# Mutating a minibinder against a beetle Impact-domain protein

The target is an Impact N-terminal domain-containing protein from the mountain pine beetle, Dendroctonus ponderosae. The sequence used may be one domain of it.

Target sequence: MIVESRNLNQENQPNGTNSTYLMMTESKKSNLDVVHGPTITERKSTFQGHVCRVTEVSQVEEFLADLTGRNKIANAKHNILAYRIGSDKFKIIEGFDSDGEKRGAEPVMHLLRVLDLTNVAVVVTRWYGGIFLRSDRYKCIRTAAQHALIAGGFIKE

Starting minibinder, 69 residues: MTPEEFERELLAAAEELRRRRPELRMPPAEIAREVRRYRDRLAARGRALSARQRRYGFYFLLRRMRELA

Folding the sequences together gives this model.
Amino acid sequence: MIVESRNLNQENQPNGTNSTYLMMTESKKSNLDVVHGPTITERKSTFQGHVCRVTEVSQVEEFLADLTGRNKIANAKHNILAYRIGSDKFKIIEGFDSDGEKRGAEPVMHLLRVLDLTNVAVVVTRWYGGIFLRSDRYKCIRTAAQHALIAGGFIKE
Amino acid sequence: MTPEEFERELLAAAEELRRRRPELRMPPAEIAREVRRYRDRLAARGRALSARQRRYGFYFLLRRMRELA
């Protein structure tokens, strides 16, 4: 098994698949099915997970493009990304971006690895509430990701 | 980062995207215009020119290229 992990904070672009873009009419948009999980509020910080089934890295880019096109999400303090893509058991491509939340992608990536989930991208959005959560923020991040994965049908309650 | 570094790096990312996604054709002058438009949006909102905002600029360009394709 080959696992390739990438930290997008350091300006690495995800490996694009060789996607030949089909010239489509406006009726064929991105087929991303983005599911937004419930919000979590802890000492005035709000966290929300978003999930999308992805089978190639270009779809992760489209997922981020969709989310950051929404003003409330784009203006959040952090949009923490983690994804795992596997087309077969011999190659898994992982990527993450903490988006300024120090080590914030670690709990999300760990959750995806422990659950052996592939072909999924998760973003956890955090709106800062003015009170430091210290290490408690990692639990909030993981919980928001878990709620979104449940809402998206990737795992059961 | 400086405005010049920000624009240069975002333009480089847009060029790489054009190579990867040839169906998302956008002339260089149009790309330059969209990069400036994004920079101006940041200034209007008081946002810093940062690596984070360059990544968001890449997603903005991806959306624009799809809209114009």

The site runs along a target helix bearing E61, E62, L64, A65, T68 and G69, continues through A74 to N79, and includes the acidic pair D97 and D99. The binder faces it mainly with helix 3.

Structures and binding changes alike come from a computational model, and none is measured. Each candidate is compared with the parent sequence, the best design up to that point.

## Y to H at position 56

Binder Y56, in helix 3, rests against target T68 and A74 and hydrogen-bonds to N79 and D99. The predicted consequence of histidine is greatly weakened binding, with no dependable docking. The shorter side chain probably cannot reach the same polar partners.

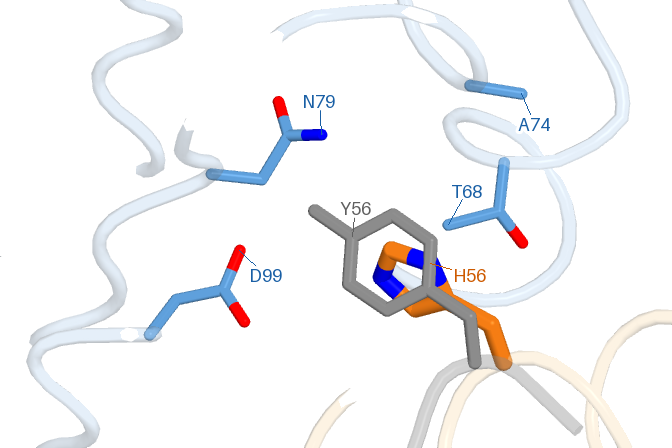
Y to H at position 56, with the old side chain gray, the new one orange, and target T68, A74, N79 and D99 blue. The close-ups each come from a single predicted structure, whose polar contacts are dashed; the description keeps to bonds found in a majority of the models.

## E to R at position 9

Binder E9, in helix 1, has no lasting target contact. Per the model, binding after this charge reversal moves neither up nor down. The binder shifts, but R9 finds no steady partner either, and the mutation is not kept.

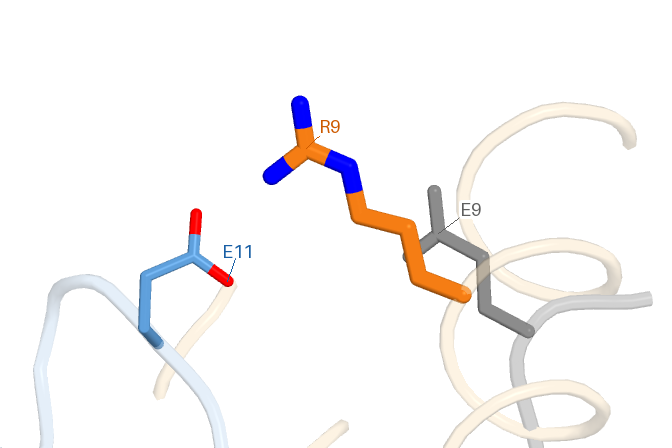
E to R at position 9, with target E11.

## F to N at position 58

Binder F58, in helix 3, lies against target E61. Predicted binding with asparagine is far worse than that of the parent sequence, and the binder's placement becomes uncertain. A small amide likely cannot replace the ring's broad packing surface.

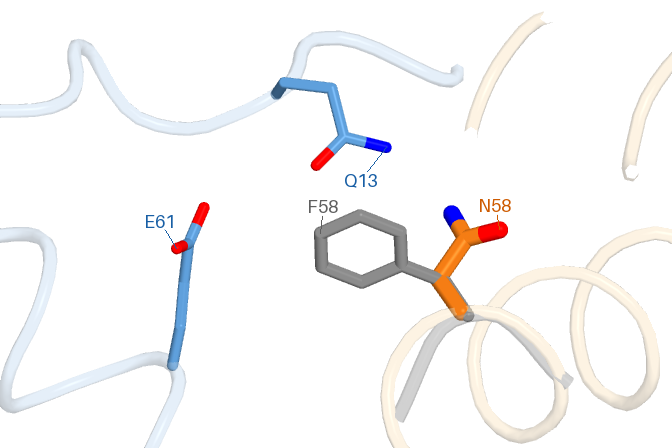
F to N at position 58, overlaid on the parent pose, with target Q13 and E61.

## R to K at position 21

Binder R21, in a loop, only grazes target Y21 and E62. The lysine substitution sharply reduces predicted affinity, and no reliable complex emerges. The charge is conserved, and such faint contacts do not explain the loss.

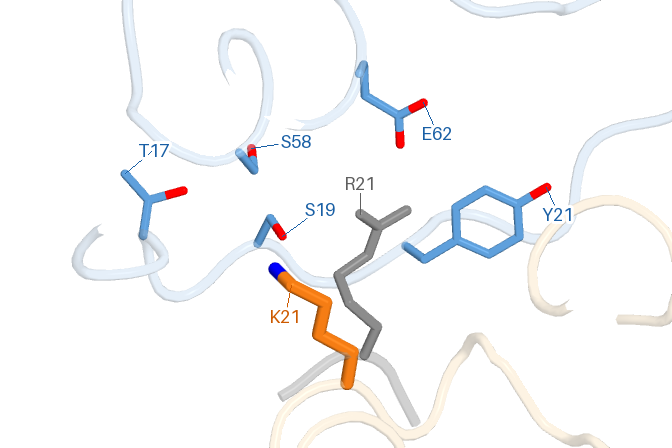
R to K at position 21, overlaid on the parent pose, with target Y21, S58 and E62.

## Y to L at position 59

Binder Y59, in helix 3, covers target L64 and A65. The leucine candidate is predicted to bind far more loosely than the parent sequence, with no settled orientation. Hydrophobicity alone seems insufficient, and this patch may need a large, flat ring.

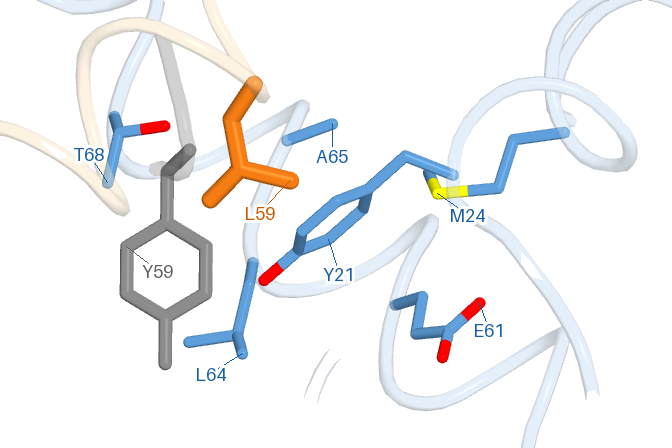
Y to L at position 59, with target L64, A65 and T68.

## R to K at position 20

Binder R20, in helix 1, forms a salt bridge with target E61. With lysine in place, modelled engagement is far poorer, and the contacts cannot be assigned. Lysine keeps the charge, so arginine's reach and forked hydrogen bonding may be what matters.

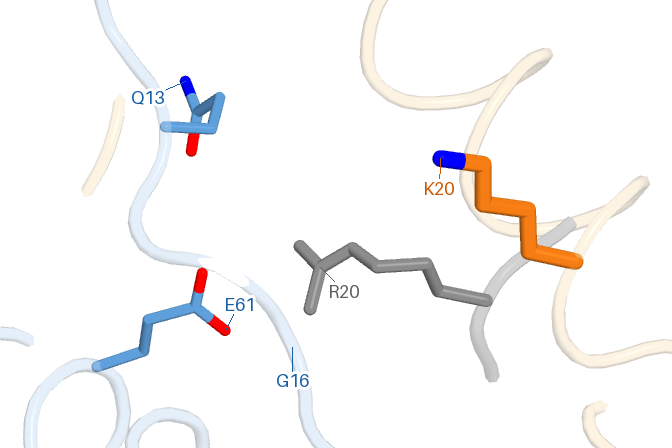
R to K at position 20, overlaid on the parent pose, with target Q13, G16 and E61.

## R to K at position 66

Binder R66, in helix 3, lightly brushes target Y21, K29 and E62. The computed consequence of lysine is much weaker binding, without a trustworthy pose. These marginal contacts offer no clear reason, and the starting design remains the parent sequence.

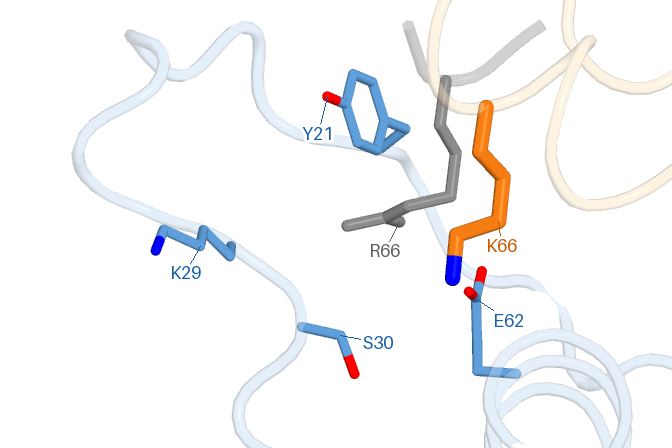
R to K at position 66, overlaid on the parent pose, with target Y21, K29 and E62.

## R to L at position 47

Binder R47, in the loop before helix 3, hydrogen-bonds to target N75. Per the model, binding with leucine moves upward, and this candidate becomes the parent sequence. L47 makes no persistent target contact, but the binder shifts and its R45 takes over the bond to N75. The benefit may therefore be indirect, through how the loop settles.

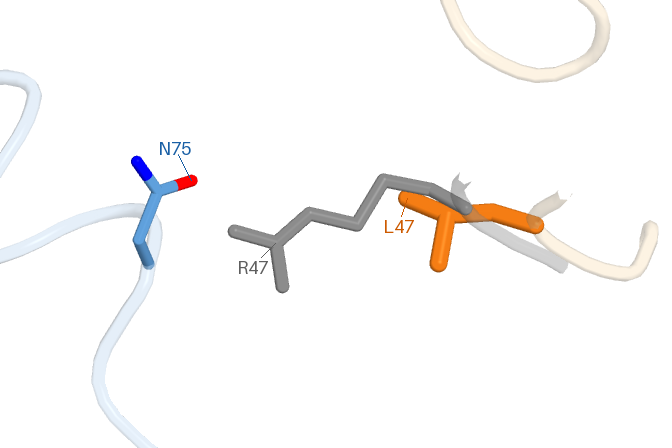
R to L at position 47, with target N75.

## E to R at position 9, alongside L47

Binder E9 still has no steady partner on the target. Predicted binding with arginine is on par with that of the parent sequence. The pose shifts, R9 forms a salt bridge with target E11, and binder R66 meets target K29. An exposed ion pair may barely repay the cost of displacing water. The mutation is not kept.

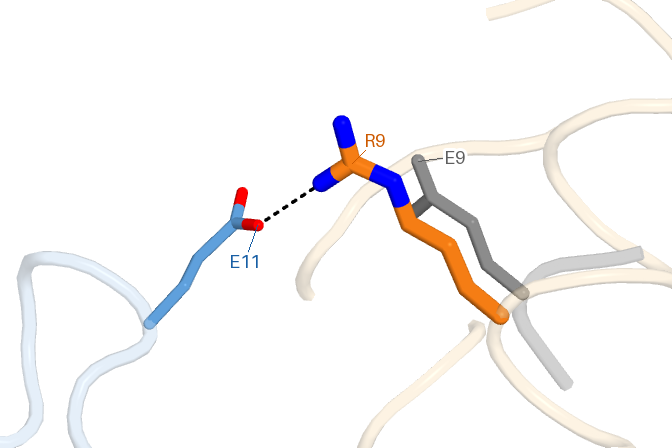
E to R at position 9 in the L47 background, with target E11.

## R to E at position 55

Binder R55, in helix 3, forms salt bridges with target D97 and D99. Glutamate greatly reduces predicted affinity, leaving no well-defined complex. It removes the favorable pairing and probably adds repulsion from both aspartates.

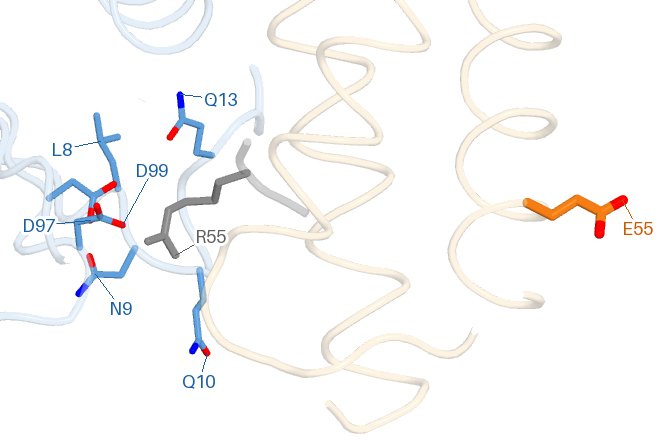
R to E at position 55, overlaid on the parent pose, with target D97 and D99.

## R to K at position 66, alongside L47

In this parent sequence, binder R66 forms a salt bridge with target E62. The lysine candidate is expected to bind far more loosely, and its docking is unreliable. Lysine fares badly in both backgrounds, suggesting a need for arginine's shape as well as its charge.

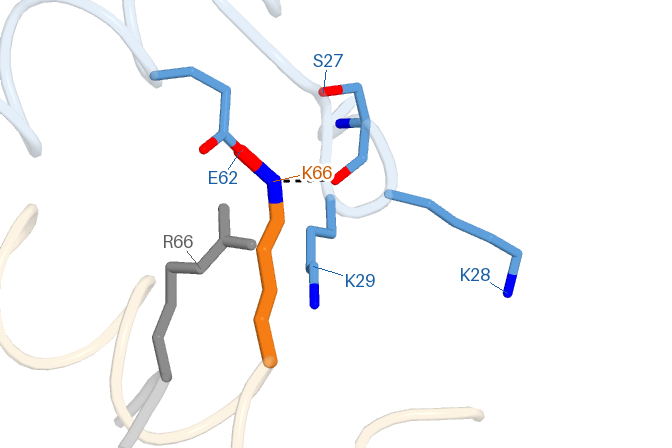
R to K at position 66, with target S27, K28, K29 and E62.

## R to L at position 55

Leucine replaces binder R55, the partner of target D97 and D99, with an uncharged side chain. With it in place, the target is engaged far worse in the model, and no clear binding mode appears. Since leucine brings no charge repulsion, the lost salt bridges plausibly account for both results here.

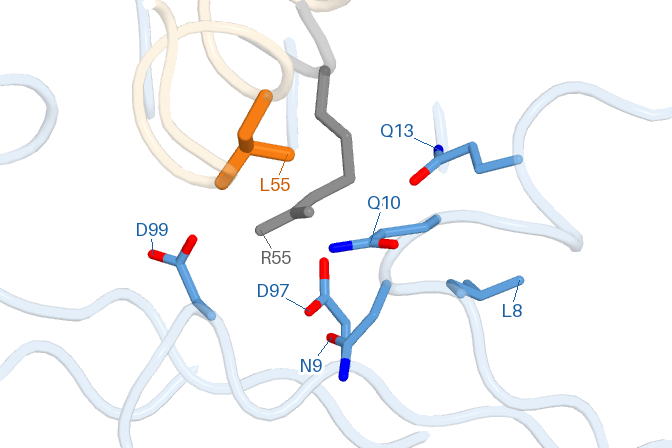
R to L at position 55, overlaid on the parent pose, with target D97 and D99.

## Y to E at position 59

Glutamate replaces the binder ring that lies over target L64 and A65. The predicted consequence is severely weakened binding, with the interface unresolved. A carboxylate likely suits this nonpolar patch poorly, especially near target E61.

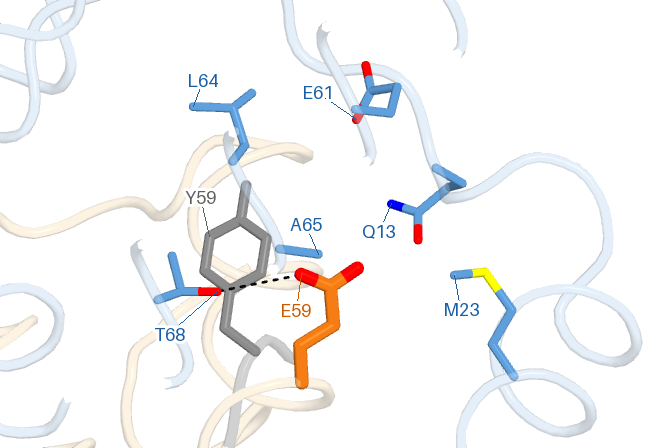
Y to E at position 59, with target E61, L64 and A65.

## R to Q at position 63

Binder R63, in helix 3, lies along target A65 and G69 and hydrogen-bonds to T68 and the A65 backbone. Per the model, binding with glutamine moves steeply downward, and no convincing pose remains. Glutamine can donate hydrogen bonds but is probably too short to span this network.

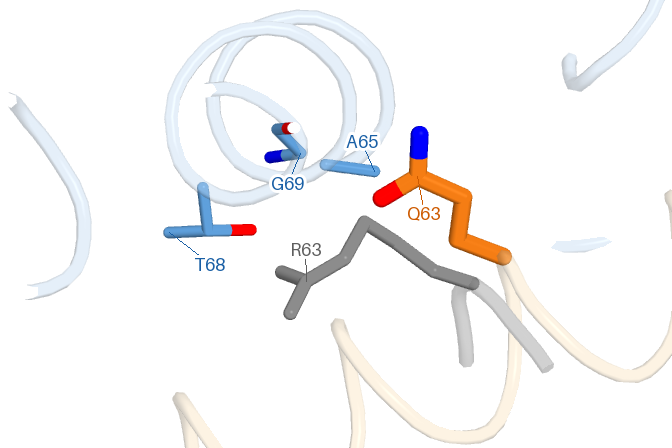
R to Q at position 63, with target A65, T68 and G69.

## Y to R at position 59

Arginine puts a long, positive side chain where binder Y59 meets target L64 and A65. Computed binding is far worse than that of the parent sequence, with placement in doubt. Leucine, glutamate and arginine all lack the aromatic ring, which points to its packing as the shared loss.

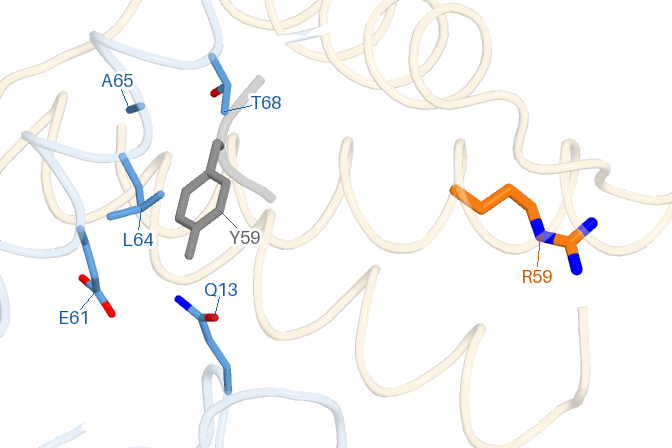
Y to R at position 59, overlaid on the parent pose, with target L64, A65 and T68.

## F to N at position 58, alongside L47

Binder F58 still leans on target E61. The asparagine substitution again sharply reduces predicted affinity and yields no dependable complex. The ring appears useful even beside an acidic residue, perhaps by covering glutamate's nonpolar stem.

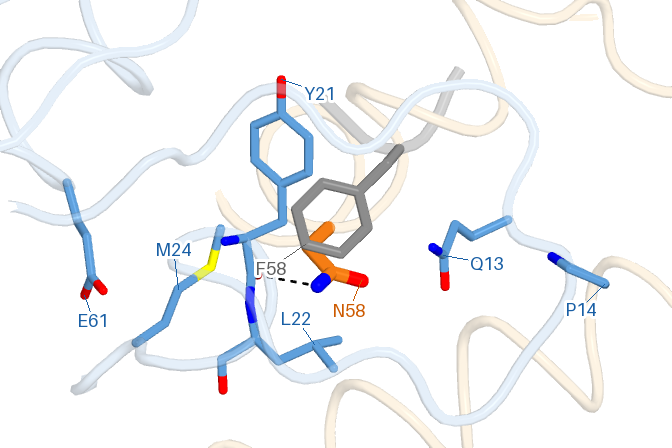
F to N at position 58, with target Y21, L22, M24 and E61.

## R to D at position 52

Binder R52, in helix 3, hydrogen-bonds to the backbone of target A76 and K77 and sits against D99 in a salt bridge. The aspartate candidate is predicted to be a far looser binder, lacking a settled pose. Aspartate likely forfeits the backbone bonds and repels D99.

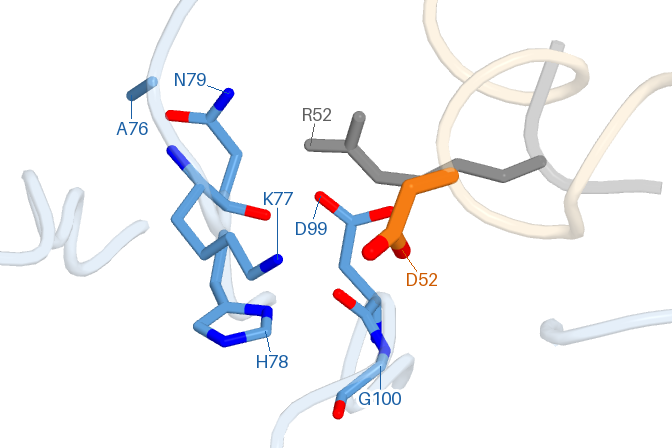
R to D at position 52, overlaid on the parent pose, with target A76, K77 and D99.

## L to A at position 62

Binder L62, in helix 3, nestles against target E61, E62 and A65. With alanine in place, modelled engagement is far worse. The binder repositions: its A62 and L17 touch target M24, its A13 meets target Y21, and its R21 hydrogen-bonds to the M24 backbone.

Meanwhile, binder R20 and R21 lose their salt bridges to target E61 and E62, and binder R45 releases target N75. Leucine's bulk may hold the alignment that these polar contacts require.

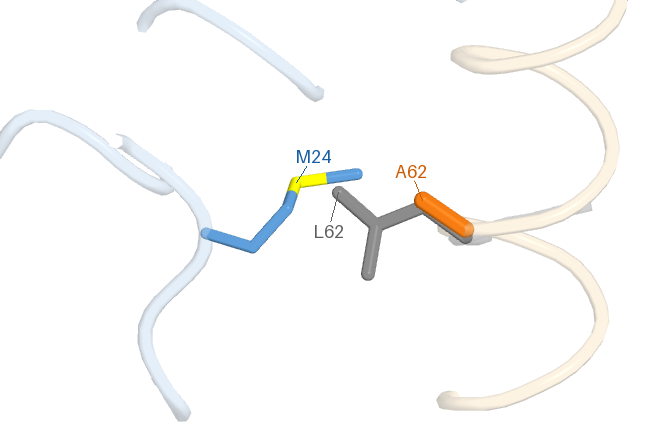
L to A at position 62, with the parent binder overlaid on the new pose beside target M24.

## A to V at position 43

Binder A43, in helix 2, has no consistent target contact. The predicted consequence of valine is strengthened binding, and the mutation is kept. V43 also lacks a steady target partner, while the pose shifts and binder R45 loses its bond to target N75. The contacts do not explain the gain, though valine might alter packing within the binder.

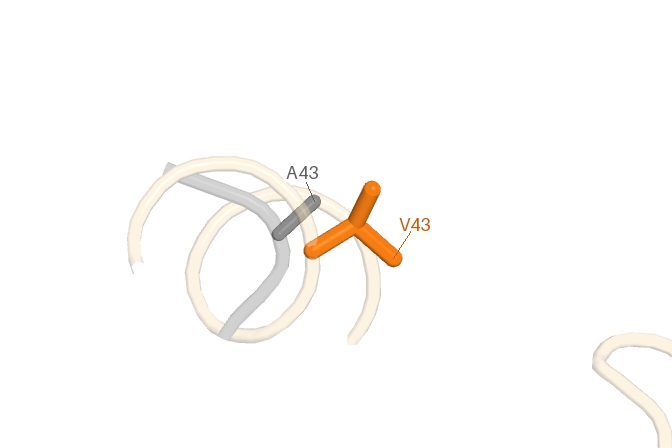
A to V at position 43, with the parent binder overlaid on the new pose and no target residue near enough to draw.

## The resulting design

The best design combines R to L at position 47 with A to V at position 43. Its predicted binding is far better than the starting design's, and its interface is modelled with confidence.

Final sequence: MTPEEFERELLAAAEELRRRRPELRMPPAEIAREVRRYRDRLVARGLALSARQRRYGFYFLLRRMRELA

Near the binder's C-terminus, R64 rests on target L22. Binder R66 lies against target K29 and forms salt bridges with target E62 and D66, while binder A69 makes a backbone hydrogen bond to target K28.

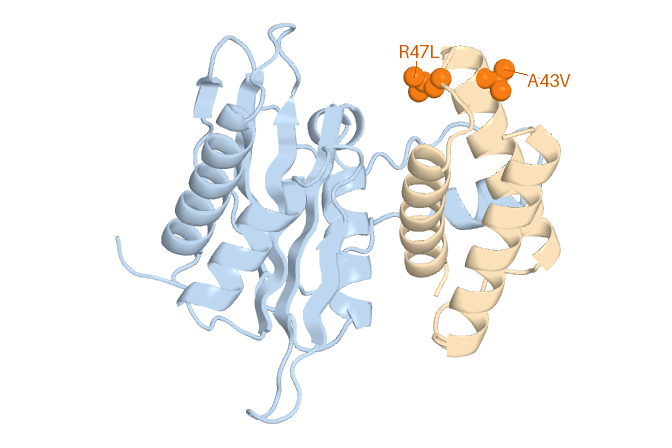
The final complex, with the target pale blue, the binder pale orange, and the mutated V43 and L47 side chains as orange spheres.

## What this target wants

The predictions favor a binder helix with bulky packing residues flanked by arginines. Binder Y56 supplies a ring and a hydroxyl that reaches target N79 and D99. Aromatic F58 and Y59 and aliphatic L62 cover the target helix from E61 to A65.

Arginine is favored at binder positions 52 and 55 for the target's D97 and D99 patch, at 20, 21 and 66 for target E61, E62 and D66, and at 63 for hydrogen bonds to the target helix.

The predictions disfavor shrinking the packing residues, replacing their rings, and neutralizing or reversing these positive charges. Even lysine is a poor substitute at 20, 21 and 66, and an added salt bridge from position 9 brings no clear benefit. They favor leaving the central contacts intact and placing hydrophobic valine and leucine at positions 43 and 47, off the binding face.